# Tuning an antibody against a FluMu domain protein

The target was a Mu-like prophage FluMu N-terminal domain-containing protein from Roseobacteraceae. Its binding site was mostly helical, with acidic and basic side chains among small hydrophobic patches.

Target sequence: MKLFIQATTPSGTFFRAGRMWTKDGTVVDSDDFTDADAKAIENEPHLKVRTATPAEIAASDVPAAIPTEAEVIDALLSAIPQMADDDFTKAGLPDMGKLRAAVAIDDKLVTPELRDAAMEQLVKGGFKAPLKA

Starting antibody Fv: VH: EVQLQESGPSLVKPSQTLSLTCSVTGDSVTNTTWSWIRKFPGNKLEYMGYITLYGVTGYHPSLKSRISITRDTSKNQYYLQLNSVTTEDTATYYCASLALDVWGAGTTVTVSS VL: DIVLTQSPATLSVTPGDSVSLSCRASQSVGKDLHWYQQKSHESPRLLIKYASELVSGIPSRFSGSGSGTDFTLSINSVETEDFGMYFCQQRNDLPYTFGGGTKLEIK

This is the structural model for those sequences.
């Protein structure tokens, strides 16, 4: 059975059951998952699961792509302003563990360089990192 | 196979600008993040900074006032510029991609009168 | 700055011995801790990435463990080509830092 699965996070991405999910949605075959992964997906509050429409199935013939560094930066630009004050280091940067948890992207693709590039762009746009007392 | 090669002067006088080139073969300089790393006498390693695939740079805070990392996509090269050097900048300089785990052979630069 | 403290500074062993090298971070770096080997007149060589992932082509006698602040590089049955410097590196926060190194030398 073909399912349509969407991330509902503010960043528009969410990593679960070994895959990155996006706000735009992904068509998957329910047969591609173990019972444990299917249960994890169904019970995940950050994922919206439904039967895919014929139009969605037809559009999904293109294989899912690994996010580019550009797409990683875009997800970070959306996620960083929403992080809690305690999720920033003393240097005013997002803690890498907390940042990786805030986006649904494979941890190895979320690098300190891309975090720093995203932070530079946010600060130029007026973002103020939380101050720790 | 990706290969990196540093080039530049082996001797620079204090107060001058150190300029190094990294020539990249086997990949495009625009495909990943590239870094400069140096090793001081006494085996201390310092990550100096990076340039991303977008050309966005980041620098070690102690160097931020005098470092520049740039690239030339037509030559497939990226560069280190370190202004106002002192004898404390004497080191072996490496270009690297940490994501690809590729390092140049290193070039030793001595800052001396 | 995240300070990485490596111990011991020097480790003298006989080939065939098994050894452990320590790296401690002044604050948590999660799993973003990497191990390098550097021999005289060579570039650093990545051995272990993300605390425990063995790099392709590195002998299986090398292994890594730990997370957060305490990390270990282990060499099971040291061989003569293993002597040299070992550095840990964190990439969790700016500035990126290396440990001071452990020299592995023949007894």
């Amino acid at each position: 059975m073909k399912l349509f699965i969407q991330a509902t996070t503010p960043s528009g991405t969410f990593f679960r059951a070994g895959r990155m999910w996006t706000k735009d949605g992904t068509v998957v075959d329910s047969d591609d998952f173990t019972d444990a992964d299917a249960k994890a997906i169904e019970n995940e509050p950050h994922l919206k699961v439904r039967t895919a429409t014929p139009a969605e199935i037809a559009a999904s013939d293109v294989p899912a792509a690994i996010p580019t560094e550009a797409e990683v930066i875009d997800a970070l630009l959306s996620a960083i302003p929403q992080m809690a004050d305690d999720d920033f280091t003393k240097a005013g940067l997002p803690d890498m563990g907390k940042l990786r948890a805030a986006v649904a992207i494979d941890d190895k693709l979320v690098t300190p360089e891309l975090r720093d590039a995203a932070m530079e762009q946010l600060v130029k746009g007026g973002f103020k990192a939380p101050l720790k007392a | 196979e990706v290969q990196l090669q540093e080039s530049g002067p082996s001797l620079v006088k204090p107060s001058q600008t150190l300029s190094l080139t990294c020539s990249v073969t086997g990949d495009s300089v625009t495909n990943t993040t590239w870094s400069w790393i140096r090793k001081f006498p006494g085996n201390k390693l310092e990550y100096m900074g990076y340039i991303t695939l977008y050309g966005v740079t980041g620098y070690h805070p102690s160097l931020k006032s005098r470092i520049s990392i740039t690239r030339d996509t037509s030559k497939n090269q990226y560069y280190l510029q370190l202004n106002s050097v002192t004898t404390e900048d004497t080191a072996t300089y490496y270009c690297a991609s940490l994501a690809l785990d590729v390092w140049g052979a290193g070039t030793t630069v001595t800052v001396s009168s | 700055d995240i300070v990485l403290t490596q111990s011991p500074a020097t480790l003298s062993v006989t080939p065939g011995d098994s050894v452990s090298l320590s790296c401690r971070a002044s604050q948590s770096v999660g799993k973003d801790l990497h191990w390098y080997q550097q021999k005289s007149h060579e570039s650093p060589r990545l051995l272990i990435k993300y605390a425990s992932e063995l790099v392709s082509g590195i002998p299986s006698r090398f292994s890594g463990s730990g997370s957060g602040t305490d990390f270990t590089l282990s060499i099971n049955s040291v061989e003569t080509e293993d002597f040299g410097m070992y550095f840990c590196q964190q990439r969790n926060d700016l500035p990126y830092t290396f440990g001071g190194g452990t020299k592995l030398e023949i007894k």

Every structure and binding outcome here was predicted by computer, and none was measured. Each mutant was built on and compared with the reference, the best design up to that point. Antibody residues carry HC (heavy chain) or LC (light chain) and are numbered sequentially along each chain; unlabelled residues belong to the target.

## Mutant 1

HC Thr32Phe + HC Tyr54Thr + HC Ala99Arg + LC Asn92Tyr greatly improved predicted binding. Where alanine had made no lasting contact, HC Arg99 hydrogen-bonded to the Pro67 backbone and lay against Leu109. HC Phe32 leaned on Glu69, and the LC Tyr92 backbone bonded to Arg100. Together, these gains apparently outweighed HC position 54's lost packing against Ala70 and Ile73. All four swaps were kept.

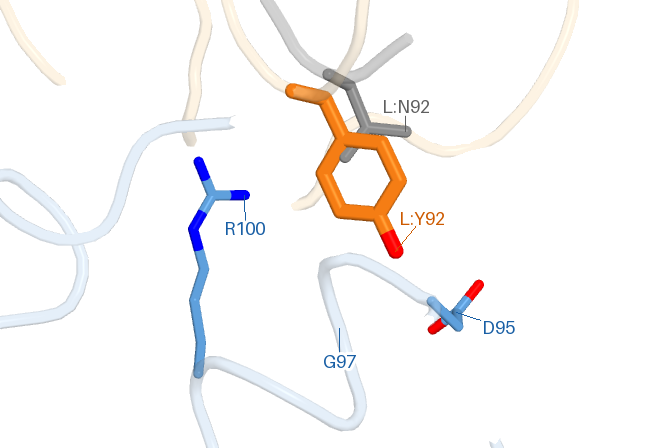
LC Asn92Tyr overlaid near Asp95, Gly97 and Arg100, with the old side chain gray, the new orange and target residues blue. Here and below, any dashes link polar atoms that lie close in one sampled model; the description keeps to bonds found in a majority of the models.

## Mutant 2

With HC Val56Thr + LC Tyr50Trp, predicted binding improved. HC Thr56, shaped like valine, preserved the packing while adding a hydrogen bond to Glu120. LC Trp50 gave up a bond to the Lys108 backbone but spread across Asp107 and Lys108. Either swap could have helped, and both entered the reference.

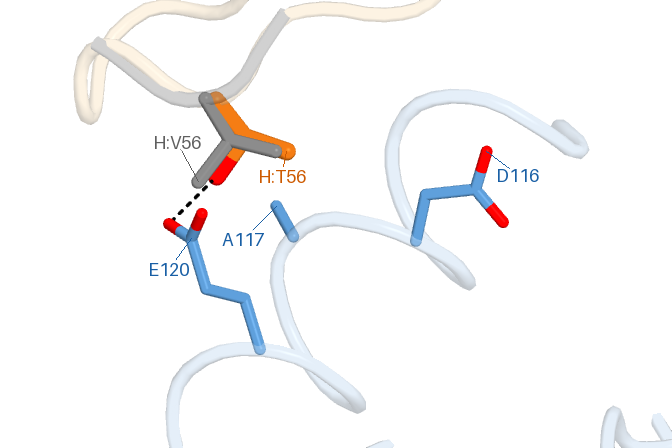
HC Val56Thr overlaid beside Asp116, Ala117 and Glu120.

## Mutant 3

HC Phe32Tyr + LC Leu94Asp reduced predicted binding and was dropped. HC Tyr32 packed against Glu69. LC Asp94 exchanged hydrophobic contact with Pro112 for a salt bridge to Arg115, but also sat near Asp116, whose like charge may have repelled it.

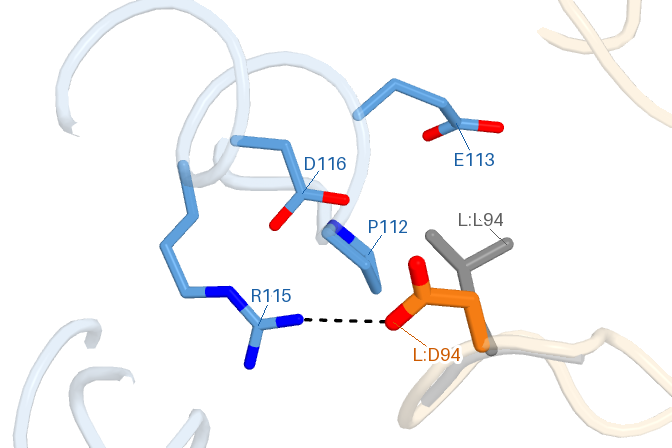
LC Leu94Asp among Pro112, Glu113, Arg115 and Asp116.

## Mutant 4

The single swap HC Leu53Gly improved predicted binding and was carried forward. Leucine had covered Glu69, Ala70 and Ile73; glycine instead hydrogen-bonded to Glu69 through its backbone. HC Thr52 reached Leu114 and HC Thr54 reached Ala70, suggesting that the loop settled differently, although some contacts with Asp116 and Ala117 disappeared.

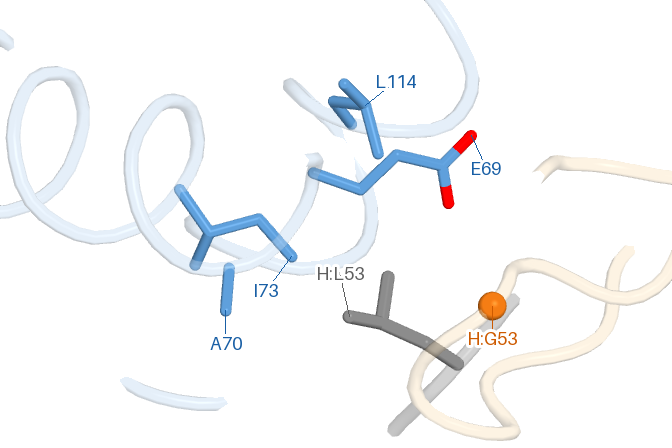
HC Leu53Gly beside Glu69, Ala70, Ile73 and Leu114.

## Mutant 5

After HC Thr33Ile + LC Glu53Asp + LC Asp93Glu + LC Leu94Tyr, predicted binding was sharply reduced, and the reference stood. No reliable pose emerged to explain why. Isoleucine lacks the hydroxyl that HC Thr33 had offered Glu69, and resizing the two acids may have disturbed salt bridges to Lys108 and Arg115.

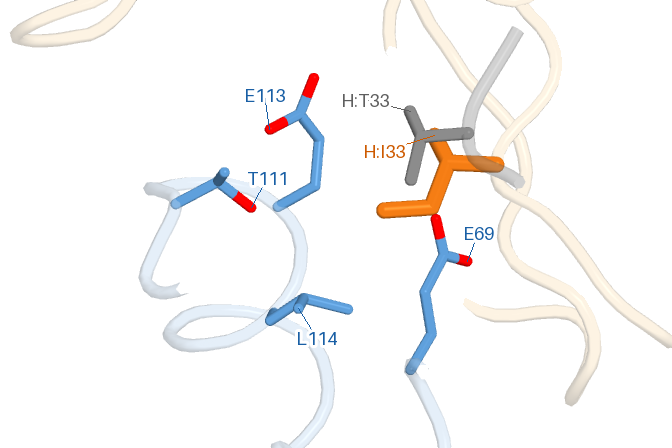
HC Thr33Ile with Glu69, Thr111, Glu113 and Leu114.

## Mutant 6

HC Gly53Thr + LC Asp32Asn gave reduced predicted binding. HC Thr53 rested against Glu69 without glycine's backbone bond, while neutral LC Asn32 only grazed Arg100, formerly a salt-bridge partner. Either loss could have mattered, and neither swap was kept.

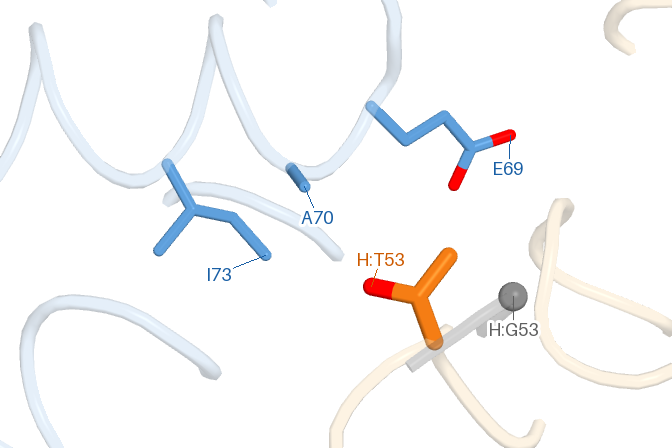
HC Gly53Thr near Glu69, Ala70 and Ile73.

## Mutant 7

Combining HC Phe32Tyr + HC Gly53Leu + LC Lys31Ser + LC Trp50Tyr reduced predicted binding, so the reference stayed. HC Leu53 regained its packing at the expense of the Glu69 backbone bond, and LC Tyr50 traded Asp107 contact for a bond to the Lys108 backbone. Undoing two earlier swaps plausibly hurt, but the whole pose also moved.

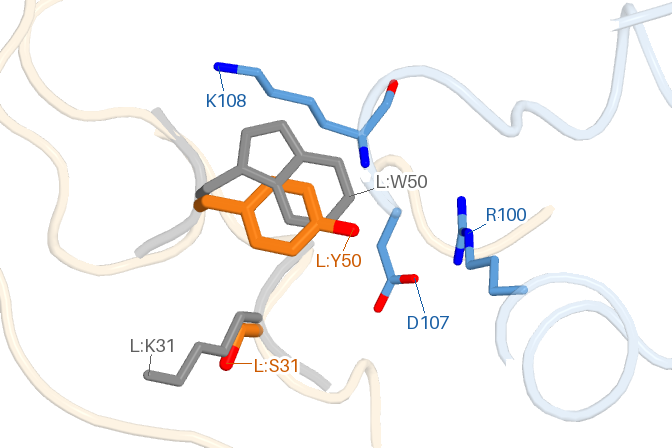
LC Trp50Tyr + LC Lys31Ser overlaid near Arg100, Asp107 and Lys108.

## Mutant 8

HC Phe32Gly + HC Arg99Leu + LC Trp50Tyr strongly reduced predicted binding and was discarded. HC Leu99 still met Leu109, HC position 32 still only brushed Glu69, and LC Tyr50 retained Lys108 but lost Asp107. Some packing against Ala70 and Leu114 also went, yet these modest changes did not fully explain the drop.

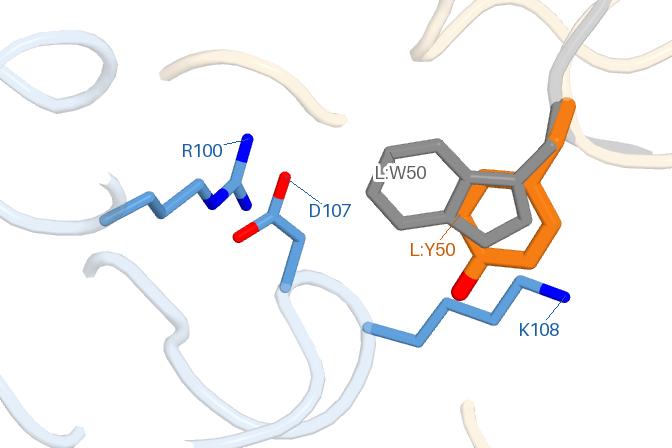
LC Trp50Tyr beside Arg100, Asp107 and Lys108.

## Mutant 9

With HC Tyr50Phe + HC Gly53Leu + LC Asp32Tyr, predicted binding improved, giving a new reference. LC Tyr32 replaced the Arg100 salt bridge with packing and hydrogen-bonded to Asp107. HC Phe50 touched Asp116 as well as Glu113, and HC Leu53 again covered Glu69, Ala70 and Ile73. Since glycine had beaten leucine in isolation, leucine may simply have been carried along.

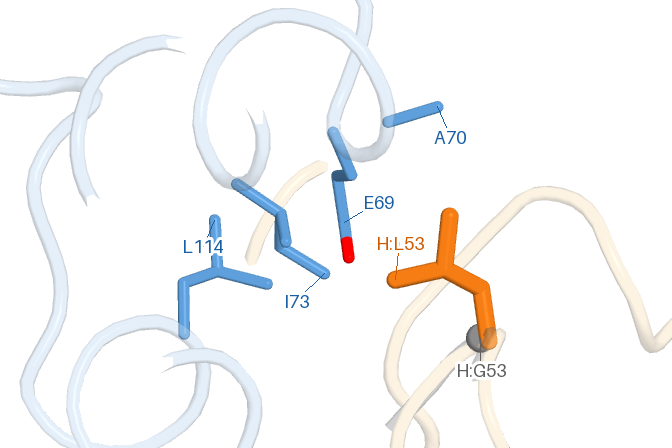
HC Gly53Leu overlaid beside Glu69, Ala70, Ile73 and Leu114.

## Mutant 10

LC Tyr32Arg + LC Arg91Tyr + LC Asp93Trp left predicted binding greatly reduced and was set aside. Without a trustworthy pose, the cause remained uncertain. Plausible costs included placing a positive charge near Arg100 and removing the acid that had paired with Arg115.

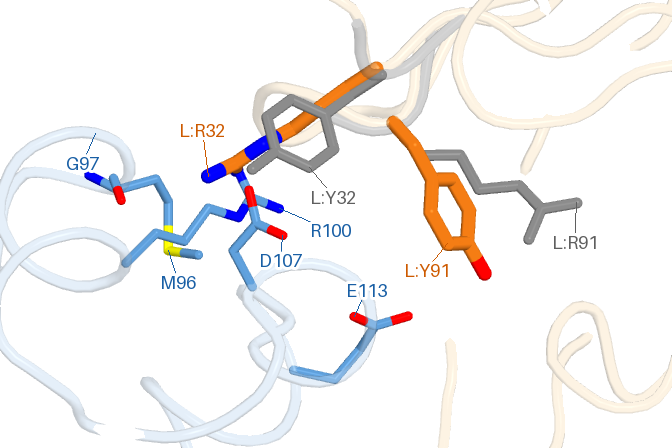
LC Tyr32Arg + LC Arg91Tyr laid onto the reference pose near Met96, Arg100 and Asp107.

## Mutant 11

For HC Phe50Leu + HC Leu53Val + LC Arg91His + LC Leu94Ile, predicted binding was much reduced, and nothing was kept. The old residues had contacted a broad surface, including Glu69, Arg100, Pro112 and Glu113. Reshaping them together may have spoiled the fit, but the complex could not be modelled with confidence.

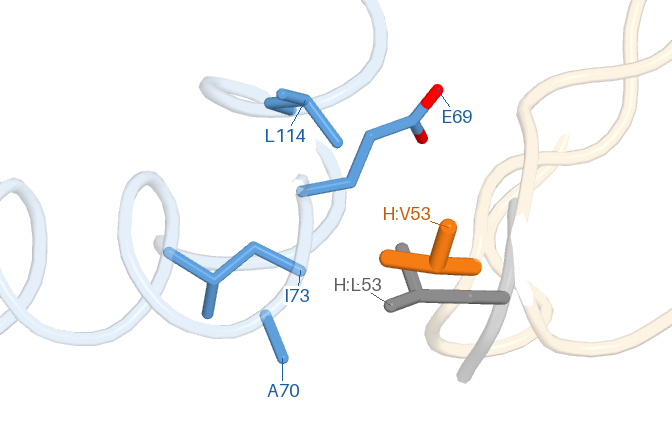
HC Leu53Val laid onto the reference pose near Glu69, Ala70 and Ile73.

## Mutant 12

On its own, LC Tyr32Asp reduced predicted binding, so tyrosine stayed. Aspartate restored the Arg100 salt bridge but lost the Asp107 hydrogen bond, and the backbones of LC Arg91 and LC Tyr92 released Arg100. An aromatic ring with a hydroxyl apparently served this mixed-charge patch better than a simple countercharge.

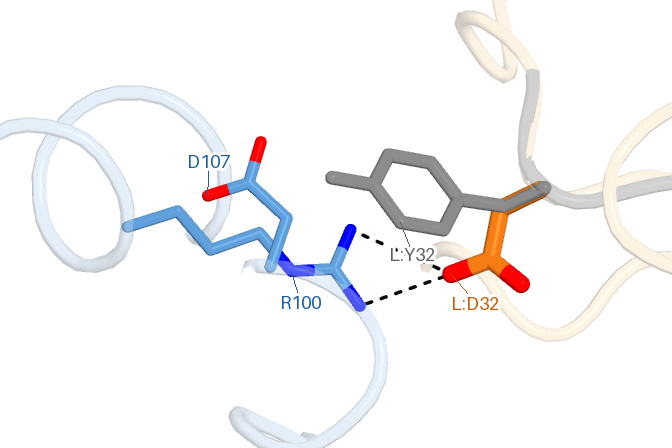
LC Tyr32Asp with Arg100 and Asp107.

## Mutant 13

HC Arg99His + LC Tyr32Glu sharply reduced predicted binding and was dropped. The shorter HC His99 met Thr111 instead of Pro67 and Leu109. LC Glu32 paired with Arg100, but the antibody shifted and lost backbone hydrogen bonds involving Gly97 and Arg100. Again, a salt bridge seemed poor compensation.

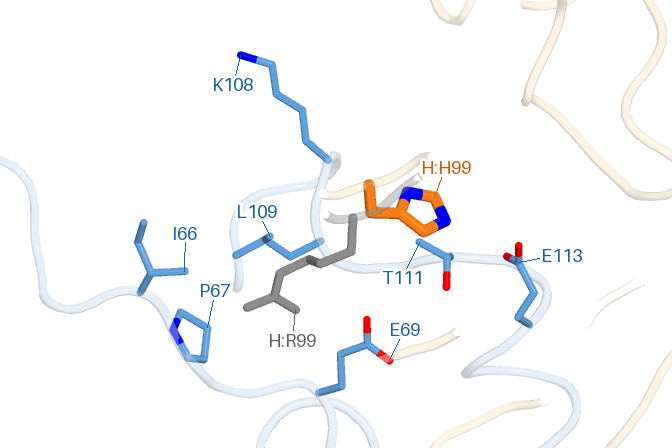
HC Arg99His among Pro67, Leu109 and Thr111.

## Mutant 14

Following HC Phe50Tyr + LC Glu53Ser + LC Tyr92Lys, predicted binding was greatly reduced. LC Ser53 lost the Lys108 salt bridge, and LC Lys92 lost the hydrogen bonds to Gly97 and Arg100. These losses probably outweighed the new bond from HC Tyr50 to Asp116. The reference held.

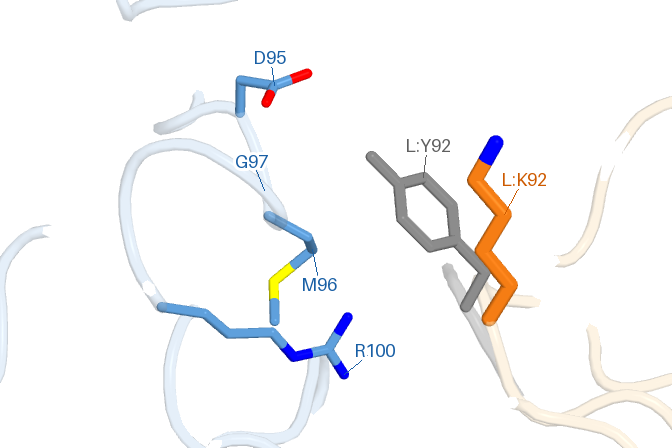
LC Tyr92Lys near Asp95, Met96, Gly97 and Arg100.

## Mutant 15

HC Phe32Tyr + LC Lys31Ser + LC Tyr32Asp + LC Trp50Tyr strongly reduced predicted binding and was not retained. Asp107 lost both its salt bridge to LC Lys31 and its hydrogen bond to LC Tyr32, while packing against Glu69 and Lys108 persisted. The drop exceeded that of LC Tyr32Asp alone, suggesting that the accompanying swaps added to the cost.

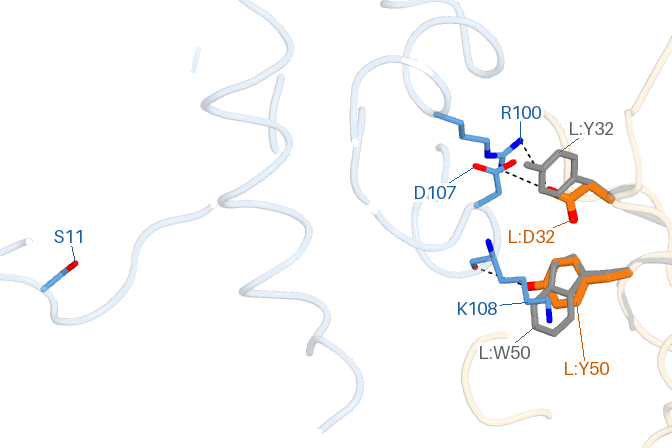
LC Tyr32Asp + LC Trp50Tyr beside Arg100, Asp107 and Lys108.

## Mutant 16

LC Leu54Asn + LC Leu94Phe left predicted binding essentially unchanged. LC position 54 made no persistent contact in either form, and LC Phe94 rested on Pro112 as leucine had, suggesting that either hydrophobic side chain could serve. The reference was retained.

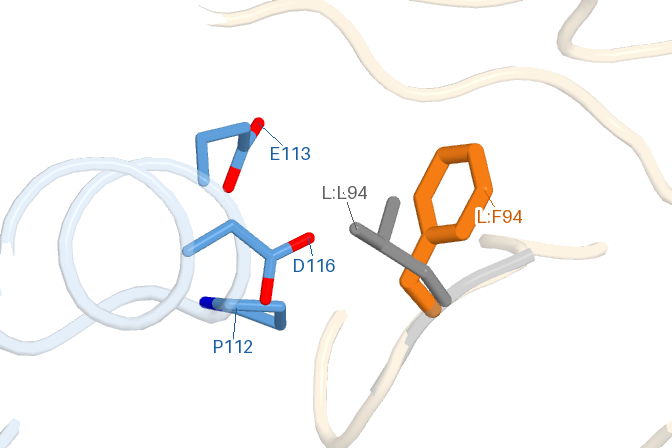
LC Leu94Phe near Pro112, Glu113 and Asp116.

## Mutant 17

With LC Trp50Glu + LC Val55Asp, predicted binding was heavily reduced, and neither swap was kept. LC Glu50 left Lys108 for a salt bridge to Arg100, while LC position 55 remained out of steady contact. The pose moved, costing HC contacts with Glu69 and Glu113, perhaps because the new charge pair drew the antibody out of place.

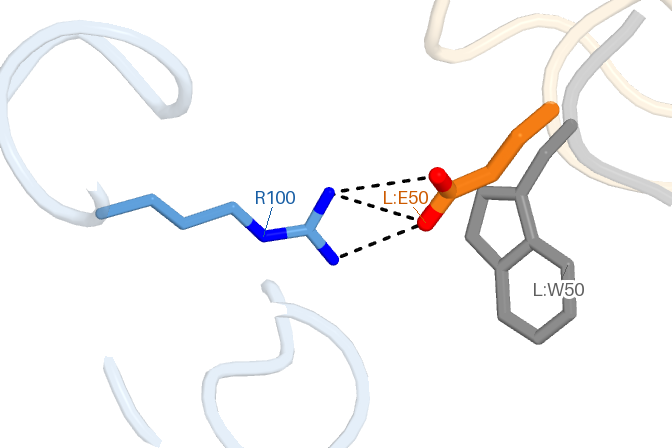
LC Trp50Glu overlaid beside Arg100.

## What this target wants from a binder

Mutant 9 was the best design, with predicted binding greatly improved over the start. It carried HC Thr32Phe + HC Tyr50Phe + HC Tyr54Thr + HC Val56Thr + HC Ala99Arg + LC Asp32Tyr + LC Tyr50Trp + LC Asn92Tyr.

Final sequence: VH: EVQLQESGPSLVKPSQTLSLTCSVTGDSVTNFTWSWIRKFPGNKLEYMGFITLTGTTGYHPSLKSRISITRDTSKNQYYLQLNSVTTEDTATYYCASLRLDVWGAGTTVTVSS VL: DIVLTQSPATLSVTPGDSVSLSCRASQSVGKYLHWYQQKSHESPRLLIKWASELVSGIPSRFSGSGSGTDFTLSINSVETEDFGMYFCQQRYDLPYTFGGGTKLEIK

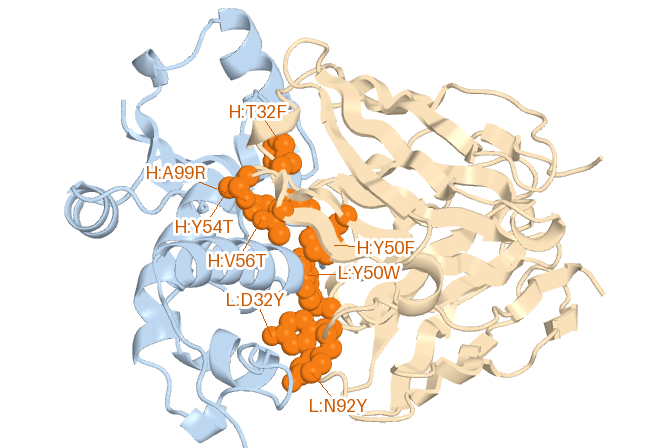
The final complex, with the target pale blue, the antibody pale orange and side chains that differ from the start as orange spheres.

The predictions favored aromatics around Arg100, Asp107 and Lys108: LC Tyr32, LC Trp50 and LC Tyr92, though only the first was tested alone. Salt bridges flanked them, from LC Lys31 to Asp107, LC Glu53 to Lys108 and LC Asp93 to Arg115. Pro112 appeared to suit leucine or phenylalanine at LC position 94.

Elsewhere, the favored design used the long HC Arg99 to reach Pro67 and Leu109, small hydroxyl side chains at HC Thr33 and HC Thr56 for Glu69 and Glu120, and rings at HC Phe32 and HC Phe50 for packing. HC position 53 accommodated leucine, although glycine won their only direct comparison.

The predictions argued against trading LC aromatics for charged residues, even when a salt bridge formed. Mutants that placed an acid beside Asp116 or replaced HC Arg99 also fared worse, though always with other swaps present.